Shaping a minibinder against a Myxococcus xanthus response regulator homolog

A tyrosine sat on one helix of our target site, with a leucine next door and a phenylalanine and another leucine on a nearby helix. Around this greasy patch lay lysines, asparagines and glutamines. The target was a response regulator homolog from Myxococcus xanthus, possibly a single domain of it, and the binder was a helical protein of 65 residues.

The target sequence: GSHMSKKILIVESDTALSATLRSALEGRGFTVDETTDGKGSVEQIRRDRPDLVVLAVDLSAGQNGYLICGKLKKDDDLKNVPIVIIGNPDGFAQFRKLKAHADEYVAKPVDADQLVERAGALIGFPE

The starting binder: MMSEEKKESLREMLEMIEEYFDEQGIPSSEISLDRKVKIVAPLFNESPDEIREEVEEVLEEMRRE

Predicted complex (target, then binder):
């Protein structure tokens, strides 16, 4: 890890959960941004280049985080951005088989300490 | 309820599943509707019974195109 800030984008429609996760991640020194907009997040990621994306499966307006993960992993420019999926674990095993699978999976209800440790394992802690 | 956004999402997911099986040499025509529904359902946090009709509709549209 470098002394540069490590940036995490949270893509989650549940703003209370998102705020809880942001607070926990910021407590370990990460710089955290949030969005509820699944489709818009792809271009936001391209623009802002976060070191990690935390991506909810169940998103508003009928959007599906597994599909957003697929779009990111198929994009030559973005495929190396680590992704942690958060959601109902029933789909994890099946999605993990697909070519465009995520890097880590955390079941809801989300244990914020567990999410923090998974983020640190993937991209290192800035402290 | 099958909004246009959900229909698009189901189509995209079914395409990813078809690519997975195609990479293993298994044509989509050999994959039963029942099996496709069972694979798709948990990815949308639904039961097979809840999503079956929607999957059927999308598959039919994909074949007409």
């Amino acid at each position: 890890g470098s002394h540069m800030s490590k940036k995490i984008l949270i893509v989650e429609s549940d703003t209370a959960l998102s705020a809880t996760l942001r607070s926990a991640l910021e407590g370990r020194g990460f710089t955290v941004d949030e969005t509820t907009d699944g489709k818009g997040s792809v271009e936001q990621i391209r623009r802002d280049r976060p070191d990690l994306v935390v991506l909810a499966v169940d998103l508003s307006a009928g959007q599906n985080g597994y599909l957003i993960c697929g779009k990111l992993k198929k994009d030559d420019d973005l495929k190396n951005v680590p992704i942690v999926i958060i959601g109902n674990p029933d789909g994890f095993a099946q999605f993990r088989k697909l070519k465009a699978h995520a890097d880590e999976y955390v079941a809801k209800p989300v244990d914020a300490d567990q999410l923090v440790e998974r983020a640190g394992a993937l991209i290192g802690f800035p402290e | 309820m099958m909004s246009e956004e959900k229909k698009e999402s189901l189509r995209e997911m079914l395409e990813m599943i078809e690519e997975y099986f195609d990479e293993q040499g298994i044509p989509s025509s050999e994959i039963s509707l029942d099996r496709k529904v069972k694979i798709v359902a948990p990815l949308f946090n639904e039961s097979p019974d809840e999503i079956r009709e929607e999957v059927e509709e999308v598959l039919e549209e994909m074949r007409r195109e």

Every structure and binding effect described here was computed, and none was measured.

At the start, the binder's first helix laid Glu12 and Met13 against target Leu67, and Met16 and Tyr20 against target Leu98. Its Glu19 and Glu23 paired with target Lys74 and Lys99. From the second helix, binder Leu43 reached target Tyr66, Gly91, Gln94 and Phe95, with a backbone hydrogen bond to Asn64. Each trial was built on and compared with the baseline, meaning the best design up to that point.

Trial 1 combined p.Glu5Phe, p.Met16Glu, p.Glu23Asp and p.Leu43Lys, and predicted affinity fell sharply. No reliable bound arrangement emerged. Binder Met16 and Leu43 had both touched hydrophobic surface, where a charge would be costly to bury. That was a plausible cause, although the four mutations could not be separated.

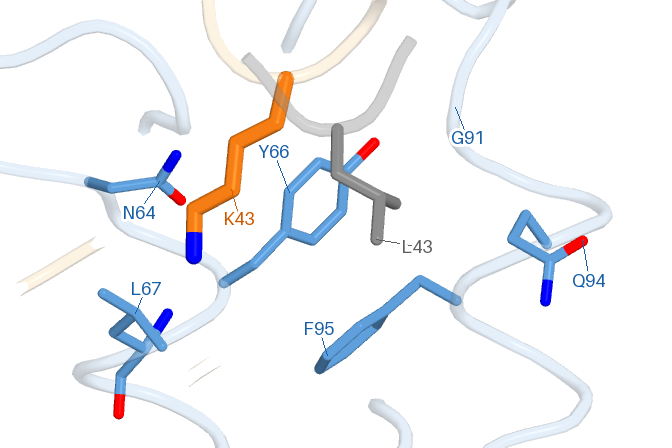
The p.Leu43Lys mutation, overlaid on the earlier pose, with the old side chain gray, the new one orange, and target residues including Tyr66 and Phe95 blue. In every panel, a dashed line is a polar contact in that particular model; the text counts only contacts that most of the models share.

In trial 2, p.Glu5Asp, p.Glu12Arg, p.Met16Phe and p.Glu23Tyr sent computed binding down. Binder Phe16 spread beyond target Leu98 to Gly70, Phe95 and Ala100, while binder Tyr23 replaced the salt bridge to target Lys99 with a hydrogen bond and packing. The other two positions kept their partners. Touching more of the target was evidently not enough.

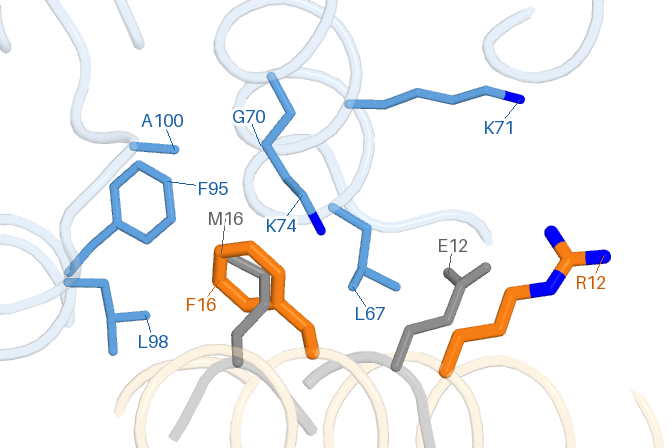
The p.Met16Phe and p.Glu12Arg mutations near target Leu67, Lys71, Phe95 and Leu98.

Trial 3 paired p.Ser9Leu with p.Ile39Leu, and computed binding went down steeply. The binder could no longer be placed with confidence. Its Ser9 had only grazed target Gly62 and Leu67, and its Ile39 had rested on target Gln94. Perhaps leucine needed more room than the serine had occupied, but either mutation could have been responsible.

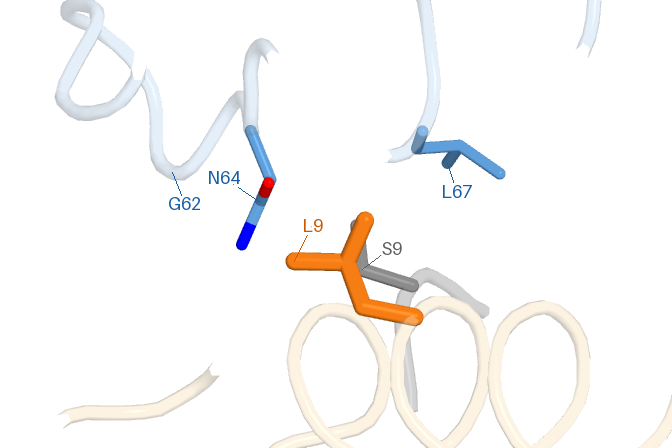
The p.Ser9Leu mutation beside target Gly62, Asn64 and Leu67.

With p.Glu12Leu, p.Glu19Arg, p.Glu23Thr and p.Leu43Met in trial 4, predicted affinity fell. Binder Arg19 put a positive charge beside target Lys74, and Thr23 let go of target Lys99. Binder Met43 kept most of leucine's neighbors, trading target Gly91 for Leu98, so the poorer charge matching may have contributed as much as the methionine.

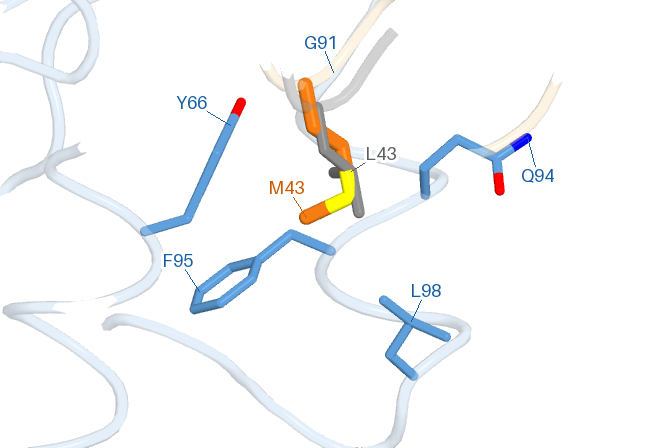
The p.Leu43Met mutation among target Tyr66, Gly91, Gln94, Phe95 and Leu98.

Trial 5 brought p.Glu12Ile and p.Leu43Trp, and predicted affinity fell a long way. Binder Trp43 kept leucine's contacts, reached target Leu98 and hydrogen bonded to the backbone of Gly91, while binder Ile12 added target Lys71. However, binder Asn45 lost its hydrogen bond and packing with target Asn88. The bulky ring may have pushed that neighboring loop out of position.

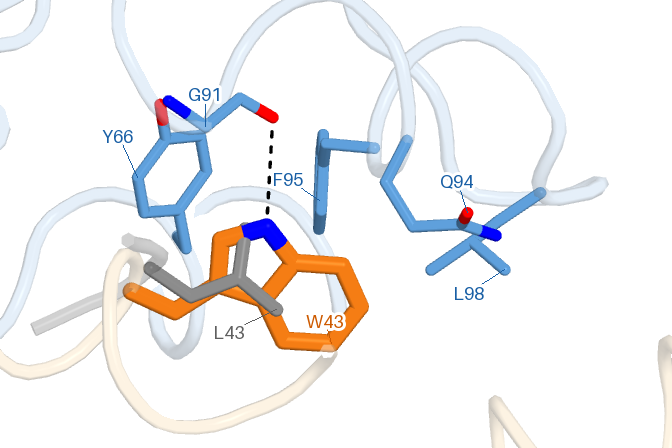
The p.Leu43Trp mutation with target Tyr66, Gly91, Phe95 and Leu98.

Trial 6 combined p.Lys6Arg, p.Glu19Ala, p.Ile39Met and p.Pro48Glu, and computed binding went up. Binder Ala19 gave up the salt bridge to target Lys74, but another appeared between binder Glu12 and target Lys71. Binder Met39 stayed on target Gln94, and positions 6 and 48 made no lasting contact. Removing a proline might have steadied the third helix, though no mutation was isolated. All four entered the baseline.

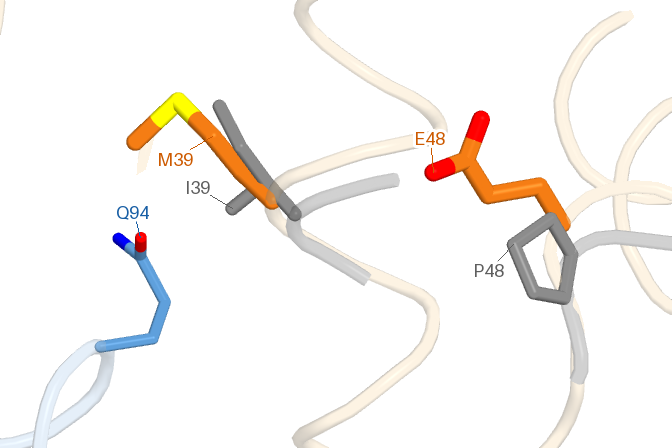
The p.Ile39Met and p.Pro48Glu mutations, drawn with target Gln94.

In trial 7, p.Ser9Phe and p.Tyr20Gln made predicted affinity fall sharply. Binder Phe9 pressed against target Tyr66 and Leu67, while Gln20 only brushed target Lys97 and Leu98, where tyrosine had nestled. The binder shifted, its Glu12 and Met13 left target Leu67, and the bridge to Lys71 broke. Added bulk at one end of the helix and lost packing at the other may have tipped it.

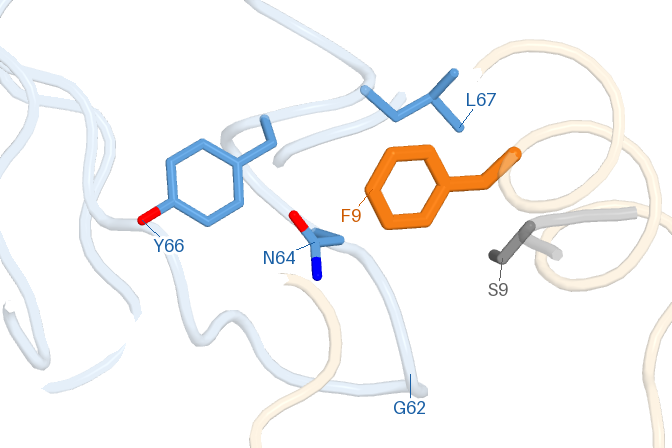
The p.Ser9Phe mutation near target Gly62, Asn64, Tyr66 and Leu67.

Trial 8 tested p.Leu43Ala alone, and computed binding went far down. Alanine preserved the backbone hydrogen bond to target Asn64 and still touched Tyr66, but it could not reach Gly91, Gln94 or Phe95. Here the loss belonged to a single side chain, most likely because a methyl group left much of the hydrophobic hollow empty.

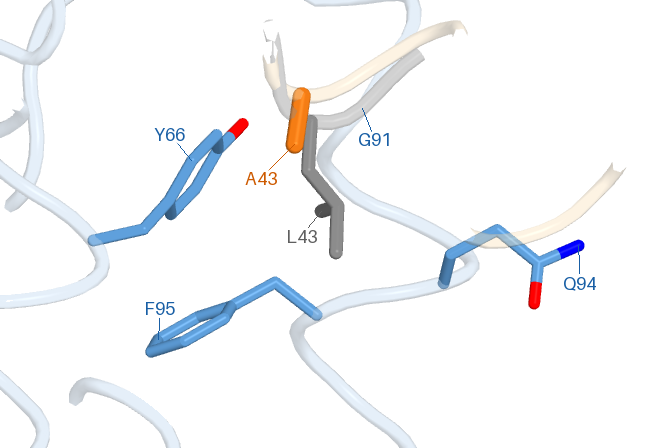
The p.Leu43Ala mutation facing target Tyr66, Gly91, Gln94 and Phe95.

Trial 9 introduced p.Glu12Lys, p.Met13Asn, p.Glu23Ile and p.Leu43Val, and predicted affinity fell heavily. With no trustworthy complex, only the old contacts offered clues. The mutations removed the acidic partners of target Lys71 and Lys99, made a neighbor of Leu67 polar, and shortened the side chain beside Phe95. Any of these could have hurt.

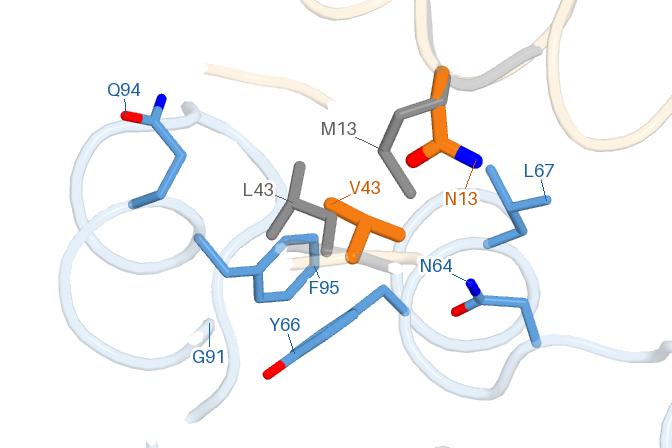
The p.Leu43Val and p.Met13Asn mutations, overlaid on the earlier pose, near target Tyr66, Leu67 and Phe95.

After p.Met16Arg and p.Met39Ile in trial 10, computed binding went down. Binder Met16 had lain against target Gly70, Phe95 and Leu98, whereas arginine only skimmed that area. The restored binder Ile39 touched target Gln94 and Leu98, and new hydrogen bonds formed elsewhere. Those gains apparently failed to offset the losses, perhaps because a long, charged side chain suited the nonpolar patch poorly.

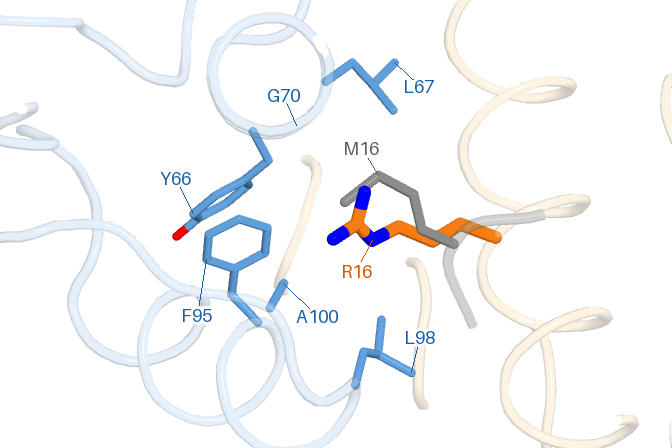
The p.Met16Arg mutation beside target Gly70, Phe95, Leu98 and Ala100.

Trial 11 paired p.Glu12Asp with p.Leu43Tyr, and predicted affinity fell steeply. No dependable binding mode was found. Aspartate may have been too short to pair with target Lys71, and tyrosine too large for leucine's place between target Tyr66 and Phe95.

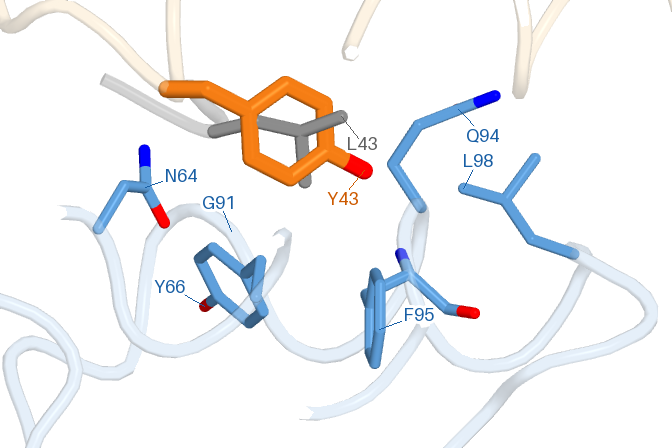
The p.Leu43Tyr mutation with target Asn64, Tyr66, Gln94 and Phe95.

In trial 12, p.Glu8Asp, p.Glu12Arg, p.Tyr20Glu and p.Met39Gln took computed binding down. Binder Arg12 still lay on target Leu67, but now faced Lys71 with a like charge. Binder Glu20 kept target Leu98 and lost Lys97, binder Gln39 stayed on target Gln94, and position 8 remained unengaged. Repulsion and the missing aromatic ring were both reasonable suspects.

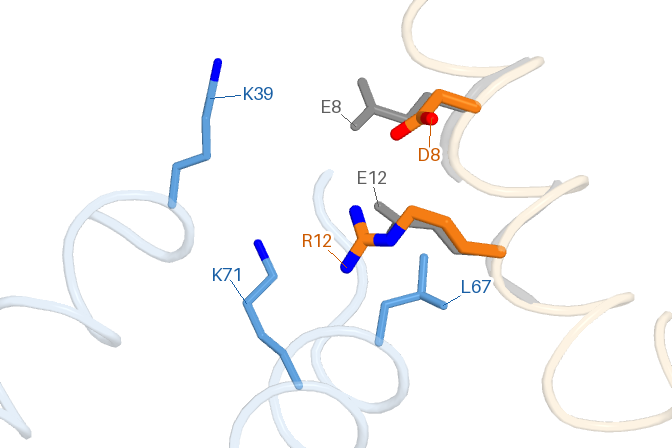
The p.Glu12Arg and p.Glu8Asp mutations near target Lys39, Leu67 and Lys71.

Trial 13 brought p.Glu5Gly and p.Met16Val, and predicted affinity rose. Binder Val16 retained target Leu98 while releasing Gly70 and Phe95, and binder Gly5 grazed target Ala61 and Gly62. Elsewhere, binder Ser9 gained a hydrogen bond to the backbone of target Gly62, and binder Ile17 and Pro42 met target Leu98 and Gln94, respectively. The smaller residues may have let the helix settle more comfortably. Both joined the baseline.

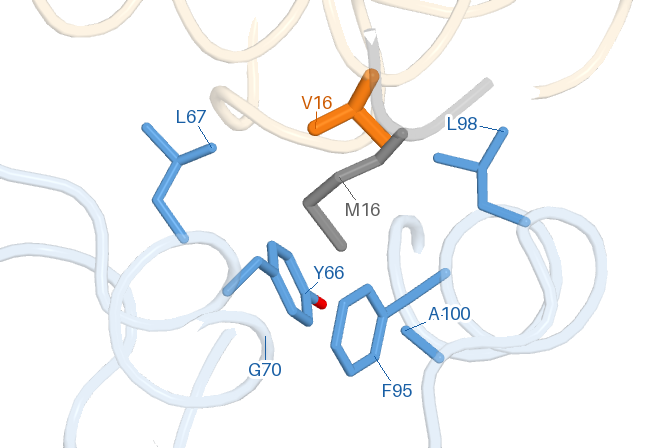
The p.Met16Val mutation among target Leu67, Gly70, Phe95 and Leu98.

Trial 14 tested p.Leu43Ile alone, and computed binding went down sharply. Leucine had fitted against target Tyr66, Gln94 and Phe95, yet its isomer yielded no credible complex. Isoleucine has the same size and similar greasiness but branches nearer the backbone, which suggested that this hollow selected for shape.

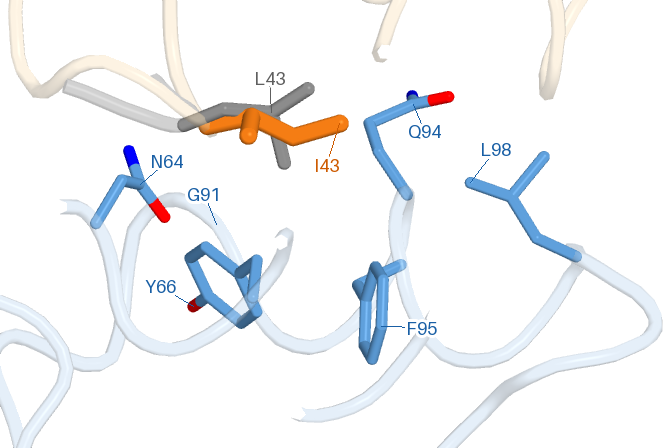
The p.Leu43Ile mutation facing target Asn64, Tyr66, Gln94 and Phe95.

With only p.Glu23Asp in trial 15, predicted affinity fell. By now binder Glu23 made just a glancing contact with target Lys99, and aspartate lost even that. Since the charge was unchanged, glutamate's longer reach probably preserved some attraction to the lysine.

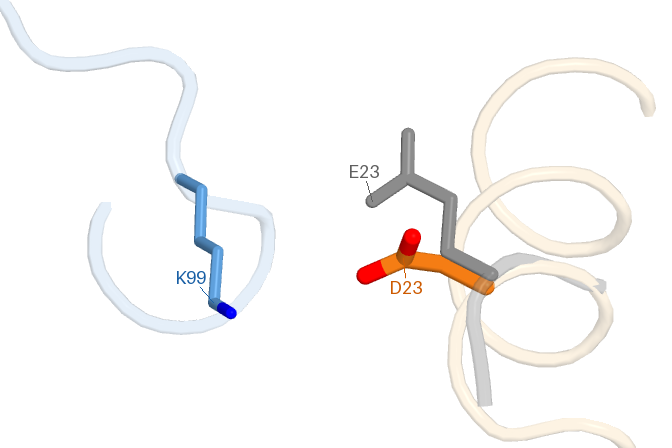
The p.Glu23Asp mutation, drawn with target Lys99.

Trial 16 tested p.Phe21Leu alone, and computed binding went up. Neither side chain held a lasting contact with the target, so the effect was presumably indirect, perhaps through packing inside the binder. Its Tyr20 gained contact with target Lys99, and its Met39 exchanged packing against target Gln94 for a backbone hydrogen bond. The baseline took on the leucine.

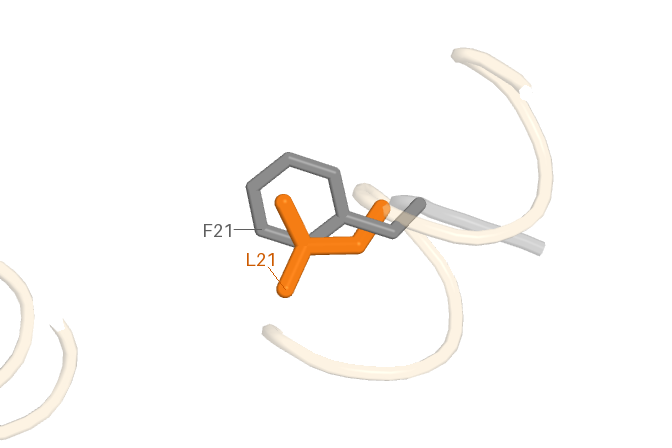
The p.Phe21Leu mutation, with no target residue near enough to draw.

Trial 17 paired p.Ser28Pro with p.Glu30Gln, and predicted affinity stayed about level. Both positions lay in a binder loop that did not engage the target before or after, which fitted the lack of effect. Neither mutation was kept.

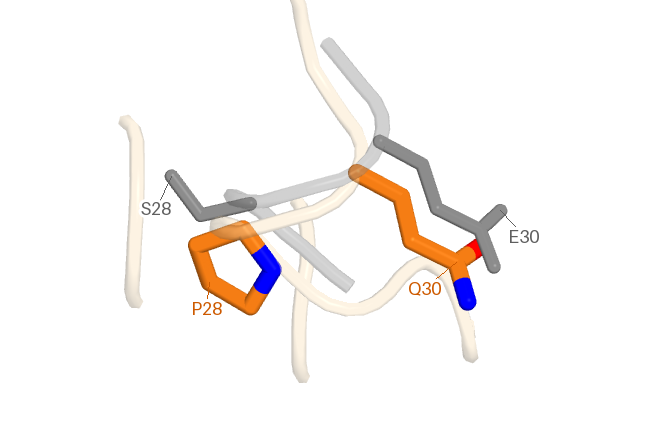
The p.Ser28Pro and p.Glu30Gln mutations, with no target residue close enough to show.

Trial 18 combined p.Arg6Lys, p.Gln24Met, p.Met39Ala and p.Phe44Gln, and computed binding went far down. The binder's placement became uncertain. Its positions 6 and 24 had made little or no contact, whereas Met39 had bonded to target Gln94 and Phe44 had leaned on target Asn64. Losing those hydrophobic side chains may have loosened the helix carrying binder Leu43.

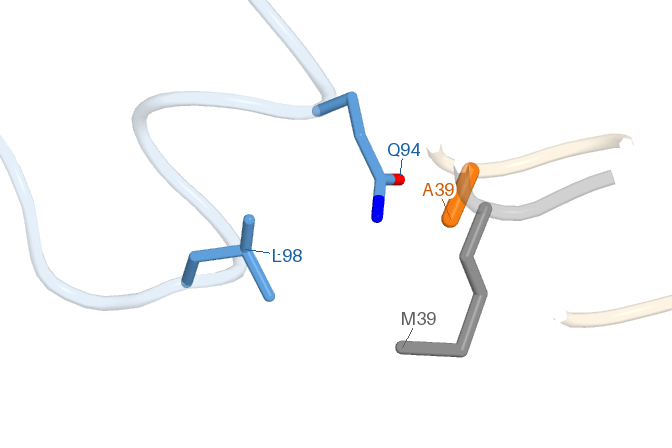
The p.Met39Ala mutation, overlaid on the earlier pose, near target Gln94 and Leu98.

The best design overall was therefore the one from trial 16, carrying p.Glu5Gly, p.Lys6Arg, p.Met16Val, p.Glu19Ala, p.Phe21Leu, p.Ile39Met and p.Pro48Glu. Its predicted affinity stood far above that of the start, and its interface was modelled with confidence, including a salt bridge from binder Glu8 to target Lys39.

Its sequence: MMSEGRKESLREMLEVIEAYLDEQGIPSSEISLDRKVKMVAPLFNESEDEIREEVEEVLEEMRRE

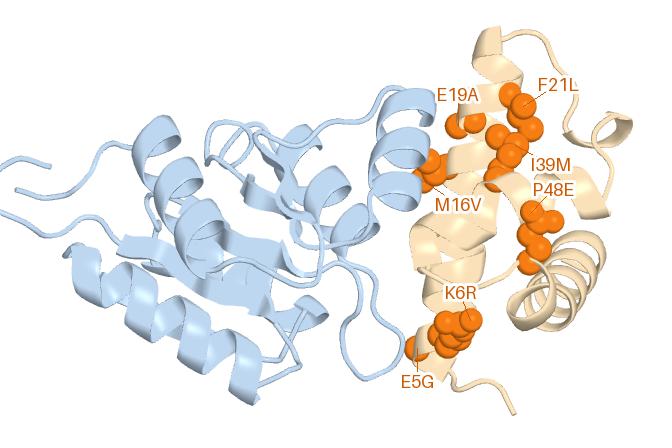
The whole final complex, with the target pale blue, the binder pale orange, and side chains that differ from the start as orange spheres.

So what did this target want? Most clearly, the predictions favored leucine at binder position 43, seated against target Tyr66, Gln94 and Phe95. Alanine and isoleucine each did great harm alone, and every combination that replaced the leucine also lost ground. Around it, binder Met39 and Pro42 met target Gln94, binder Phe44 met target Asn64, and binder Asn45 hydrogen bonded to target Asn88.

Along the binder's first helix, the predictions favored a small serine at 9 beside target Gly62, methionine at 13 on target Leu67, and a compact valine at 16, with Ile17 and Tyr20 covering target Leu98. They favored glutamates at binder positions 12 and 23, facing target Lys71 and Lys99, and leucine over phenylalanine at 21. On this helix only the mutations at 21 and 23 were tested alone, so the other preferences remained tentative.

The predictions argued against bulk at binder position 9, charges on the hydrophobic patch, positive side chains facing the target's lysines, and above all any change to the shape of binder Leu43.